Designing a nanobody against a Porphyromonas crevioricanis protein

The target is a putative Se/S carrier protein-like domain-containing protein from Porphyromonas crevioricanis, possibly just one domain of it. Its site combines strands, neighboring loops and a short stretch of helix.

Target sequence: MAGCNSFYVIFASTRAFLQALERIRKADIPHQVRTVPDYLHPECGMCLYIPAAYRSQSEEKIGQQPDTLFID

Starting nanobody: QVQLQESGGGLVQPGGSLRLSCAASGDFSRINKVGWYRQAPGHQRELVAVKLGSSRTNYTESVKGRFTISRDNARKMVYLQMNSLKPEDTAVYYCNAARLFLSGGRLDSDDYWGQGTQVTVSS

The target's strands offer Tyr8, Ile10, Arg34, Tyr49, Leu69 and Ile71, and its helix supplies Tyr39 and Leu40, followed by His41 in a loop. Numbering runs sequentially along each chain and follows no antibody scheme.

All structures and binding outcomes here are computed, not measured. Each step makes one swap in the parent sequence, the best nanobody so far, and is compared with it.

Step 1. What does G105M do in CDR3?

Prediction: Predicted affinity decreases. The backbone of Gly105 hydrogen-bonds to target Arg34. With methionine the nanobody cannot be placed reliably, so the cause is unclear, and glycine stays.

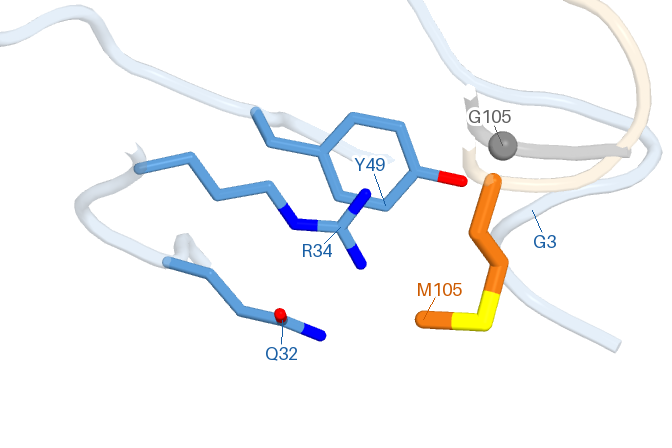
G105M near target Arg34 and Tyr49, with the old side chain gray, the new one orange and target residues blue. Only one of the repeated predictions is pictured each time, with dashes for its possible hydrogen bonds; the text counts only contacts that most of the models share.

Step 2. How does L102R, also in CDR3, fare?

Prediction: The swap is expected to hurt. Leu102 rests against the target's aromatic Phe7, Tyr8 and Tyr49. A long, charged side chain may fit poorly there, though arginine yields no dependable structure to confirm this.

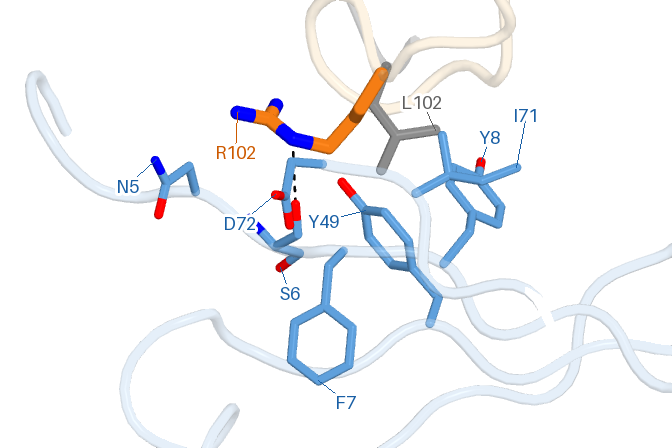
L102R among target Phe7, Tyr8 and Tyr49.

Step 3. What follows from G53Y in CDR2?

Prediction: It is computed to be unfavorable. Gly53 only grazes target Leu69, and the binding arrangement becomes uncertain with tyrosine. The loop may need glycine's small size or flexibility.

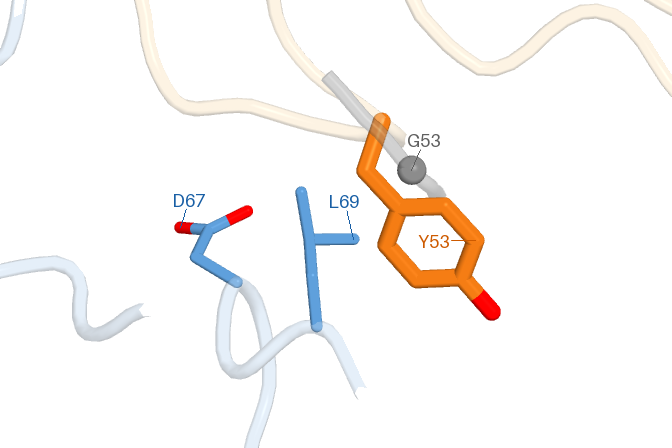
G53Y beside target Asp67 and Leu69.

Step 4. And next door, what about L52Y?

Prediction: Predicted affinity is lower. Leu52 makes a hydrophobic contact with target Leu69. A broader ring with a polar tip might disturb that fit, but tyrosine's contacts cannot be assigned with confidence.

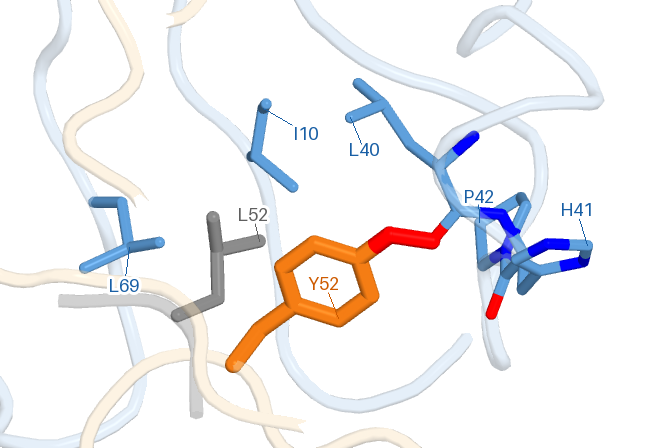
L52Y with target Leu40, His41 and Leu69.

Step 5. Does L102Y suit the target's aromatic patch?

Prediction: The swap is expected to hurt. Leucine's contacts with target Phe7, Tyr8 and Tyr49 give way to an uncertain complex. Rings can stack, but tyrosine, like arginine, may be too large here.

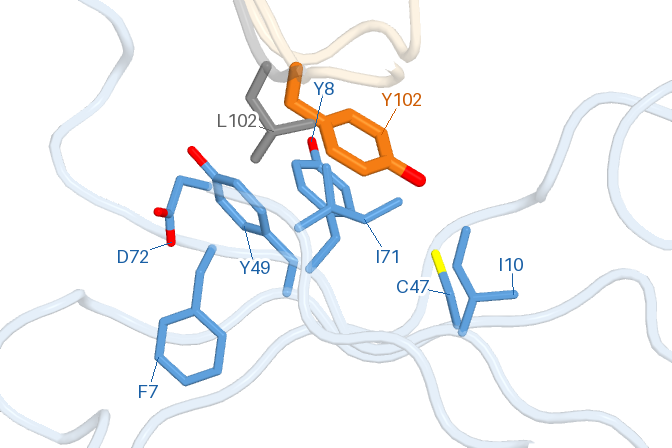
L102Y near target Phe7, Tyr8 and Tyr49.

Step 6. What is the effect of L107F in CDR3?

Prediction: Predicted affinity decreases. Leu107 nestles among target Tyr8, Pro37, Leu40 and Ile71. Phenylalanine is also hydrophobic, yet gives no trustworthy placement, which suggests that shape matters too.

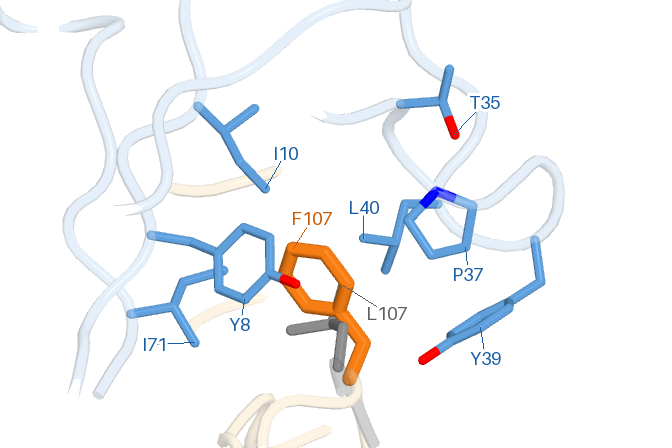
L107F among target Tyr8, Pro37, Leu40 and Ile71.

Step 7. What happens with L102N?

Prediction: Predicted affinity increases, and the swap enters the parent sequence. Of leucine's aromatic contacts, Asn102 keeps the packing against target Tyr8. It also hydrogen-bonds to target Tyr49 and the Ser6 backbone, and pairs backbone to backbone with target Asp72. A compact amide seems to suit the polar groups around these rings. Elsewhere, binder Leu107 gains a backbone hydrogen bond to target Tyr39, while binder Ser55 loses its bond to target Pro66.

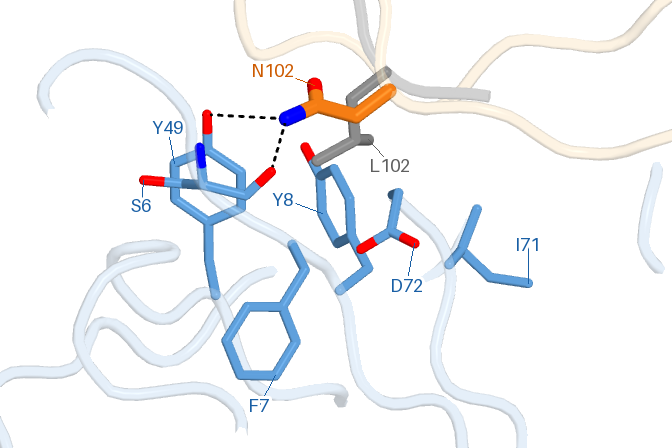
L102N with target Ser6, Tyr8, Tyr49 and Asp72.

Step 8. How does G105T compare with this parent sequence?

Prediction: Predicted affinity is about the same, so glycine remains. Its backbone now hydrogen-bonds to target Tyr8 and Arg34, which threonine merely brushes. Gains nearby may compensate: binder Asn102 settles against target Tyr49, and the binder's Leu107 backbone bonds to target Tyr8.

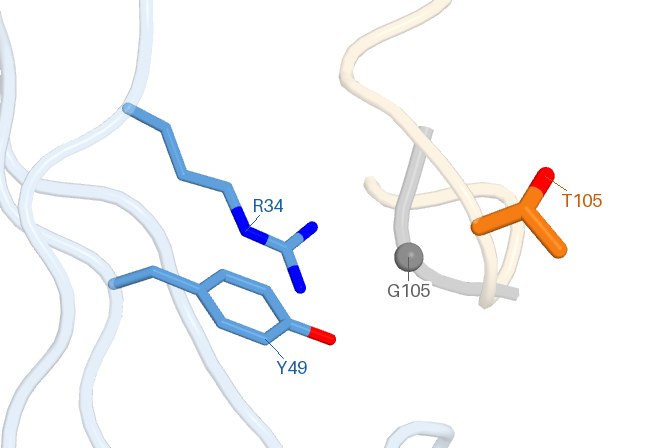
G105T beside target Arg34 and Tyr49.

Step 9. What comes of R56I in CDR2?

Prediction: The swap is computed to be favorable and is carried forward. Arg56 forms a salt bridge with target Glu43 and a hydrogen bond to the target's Ala12 backbone. Isoleucine instead lies against target Ile10, Phe11, Ala12, Asp67 and Thr68, and covering this partly hydrophobic surface plausibly outweighs the charge pair. Binder Ser55 shifts its hydrogen bonding to the backbones of target Pro66 and Asp67, while binder Val50 and Leu52 lose their packing with target His41 and Leu69, respectively.

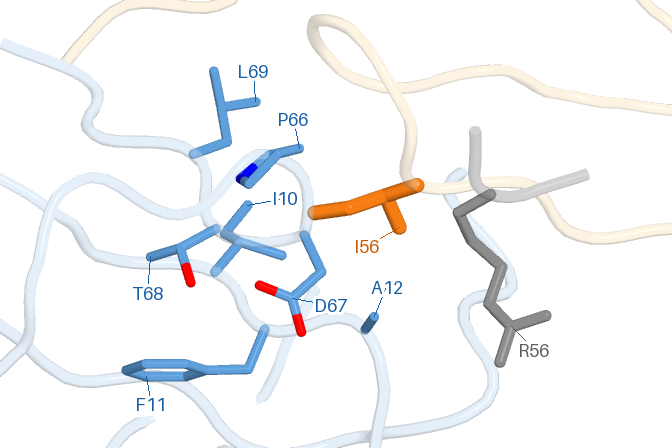
R56I with target Ile10, Phe11, Ala12, Asp67 and Thr68.

Step 10. What does S54R do in the same loop?

Prediction: Predicted affinity is higher, and the swap is kept. Its own contacts do not explain why, since serine hydrogen-bonds to the backbone of target Pro66 and arginine hardly meets that residue. The benefit may be indirect. Binder Ser55 gains a backbone-to-backbone bond with target Pro66, and framework Tyr37 of the binder gains packing and a hydrogen bond with target His41, although binder Asn58 loses its packing there.

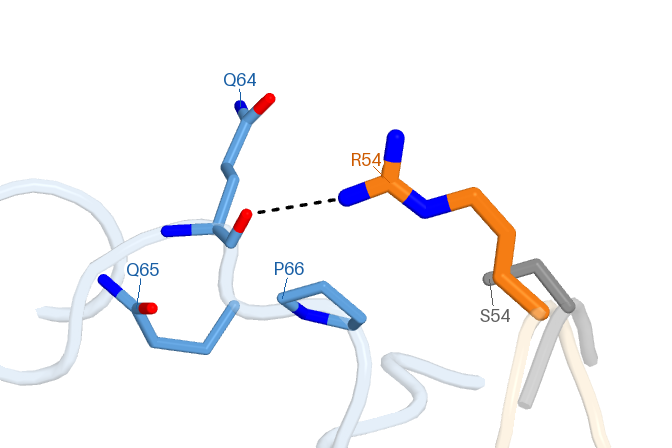
S54R near target Gln64, Gln65 and Pro66.

Step 11. How does CDR2 respond to N58Y?

Prediction: The swap is expected to hurt. Asn58 hydrogen-bonds to the backbone of target His41. Tyrosine leans against that histidine instead, and binder Tyr37 loses both its bond and its packing there. The new contact appears to be a poor trade.

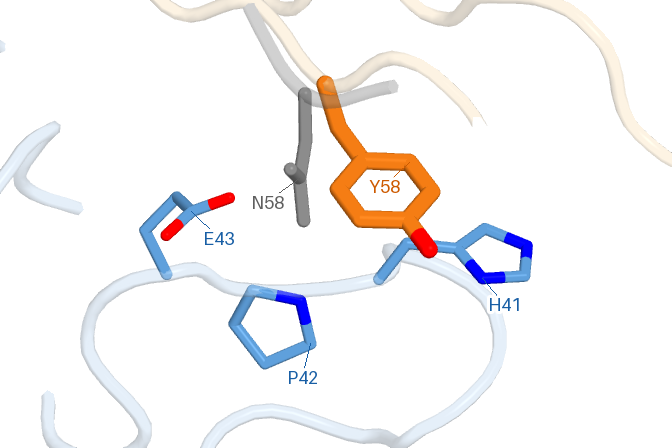
N58Y beside target His41, Pro42 and Glu43.

Step 12. What about G53L?

Prediction: Predicted affinity is much lower. Leucine makes real contact with target Leu69, which glycine only skims. However, binder Tyr37, Leu52 and Ile56 lose their packing against target His41, Leu40 and Phe11, respectively. Together with the tyrosine result, this suggests that bulk here unsettles the wider interface.

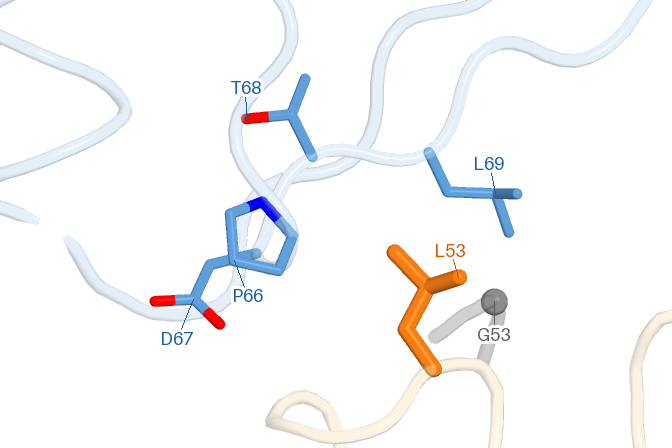
G53L with target Pro66, Asp67, Thr68 and Leu69.

Step 13. What does a negative charge do in G105D?

Prediction: Predicted affinity is essentially unchanged, and the parent sequence stands. Aspartate forms no salt bridge with target Arg34, and glycine's backbone bonds to target Tyr8 and Arg34 fade to glancing contacts. As with threonine, a new bond from the binder's Leu107 backbone to target Tyr8 may offset the loss.

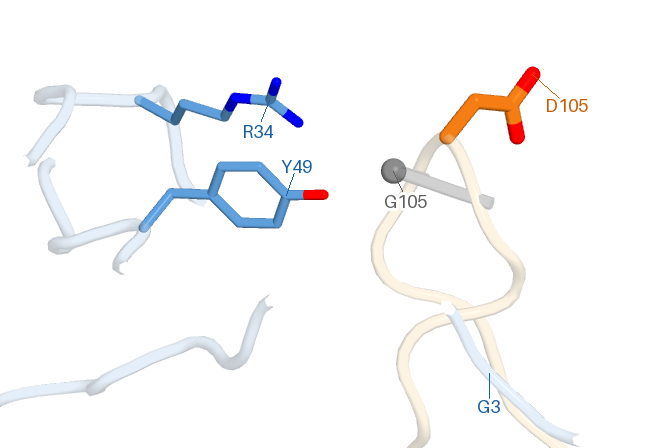
G105D near target Gly3, Arg34 and Tyr49.

Step 14. In CDR1, what follows from N32G?

Prediction: Predicted affinity decreases sharply. Asn32 sits against target Leu69, whereas glycine holds no lasting contact. Binder Ser55 also loses its backbone pairing with target Pro66, and binder Asn102 its bonds to target Tyr49 and Asp72, so Asn32 may help seat the other loops.

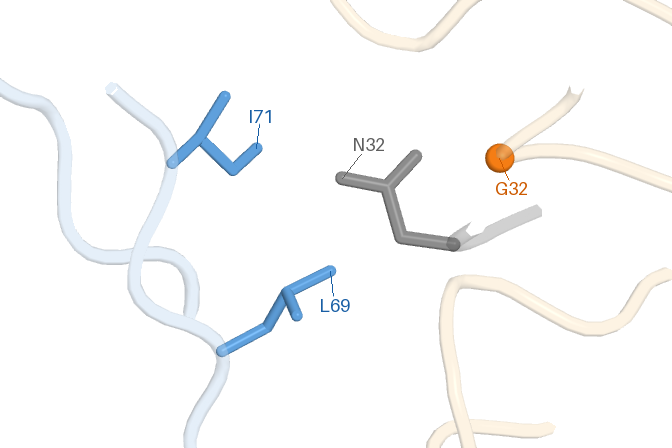
N32G beside target Leu69 and Ile71.

Step 15. How does N32Y fare at that position?

Prediction: It is computed to be strongly unfavorable. Tyrosine loses the contact with target Leu69 and finds no stable replacement. Binder Lys33 and Tyr37 stop packing against target Leu40 and His41, respectively, and binder Ser55 again loses its backbone pairing. With both smaller and larger residues disfavored, asparagine's size or polarity seems important.

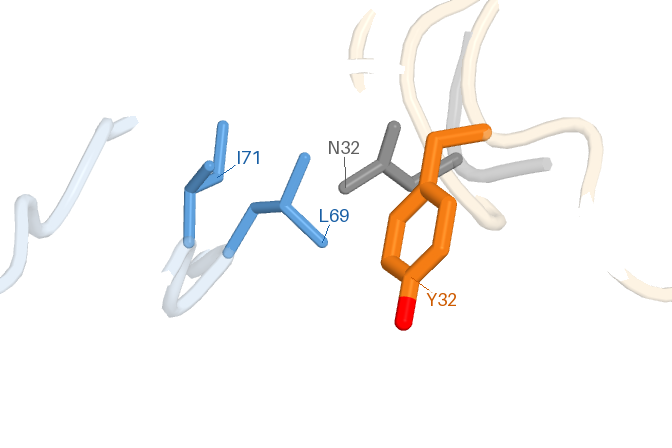
N32Y with target Leu69 and Ile71.

Step 16. What does L107T do in CDR3?

Prediction: The swap is expected to hurt greatly. Threonine keeps the backbone bond to target Tyr39 but gives up leucine's packing with target Tyr8, Pro37 and Ile71, probably because it is too short and polar. Binder Tyr37 and Ser109 also lose packing with target His41 and Tyr39, respectively, and binder Asn102 loses its bond to target Tyr49.

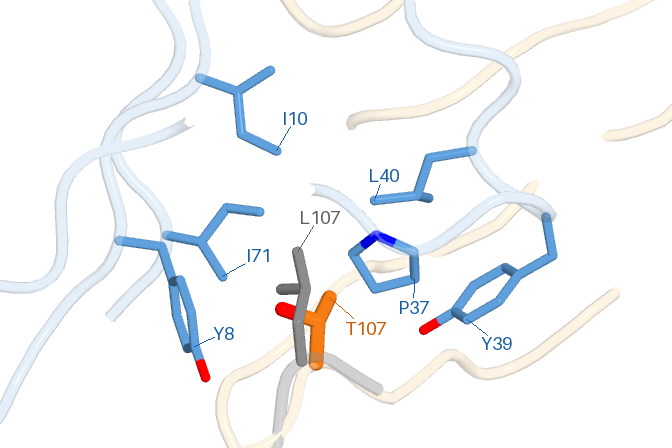
L107T among target Tyr8, Pro37, Tyr39 and Ile71.

The best design carries S54R/R56I/L102N. Its predicted affinity is far higher than the starting nanobody's, and its interface is modelled with confidence.

Final sequence: QVQLQESGGGLVQPGGSLRLSCAASGDFSRINKVGWYRQAPGHQRELVAVKLGRSITNYTESVKGRFTISRDNARKMVYLQMNSLKPEDTAVYYCNAARLFNSGGRLDSDDYWGQGTQVTVSS

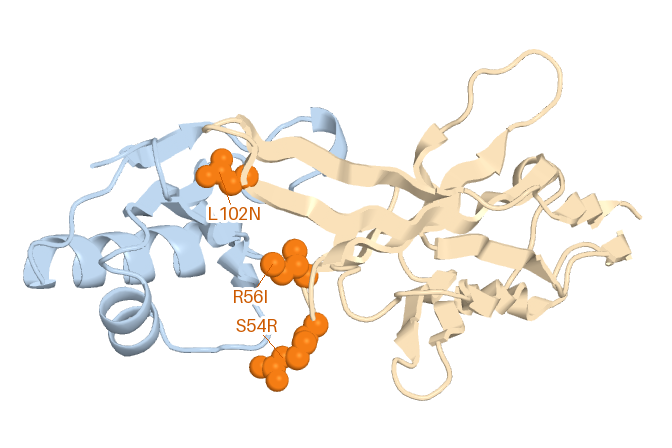
The whole final complex, with the target pale blue, the binder pale orange and the S54R/R56I/L102N side chains as orange spheres.

Against this target, the predictions favor medium-sized aliphatic side chains at the hydrophobic patches: binder Ile56 by target Ile10 and Phe11, and binder Leu107 among target Tyr8, Pro37 and Ile71. Binder Lys33, Leu52 and Leu100 cover target Leu40, while binder Asn32 meets target Leu69.

They also favor well-placed hydrogen bonds: binder Asn102 to target Ser6, Tyr49 and Asp72, binder Ser55 to the backbone of target Pro66 and Asp67, and binder Tyr37 and Asn58 to target His41. Arginine is preferred to serine at binder position 54, perhaps indirectly, and position 105 tolerates threonine or aspartate without gain.

The binder changes they disfavor are aromatic rings at 32, 52, 53, 58, 102 and 107, leucine at 53, arginine at 102 and methionine at 105. Trimming Asn32 to glycine or Leu107 to threonine is also predicted to be very costly.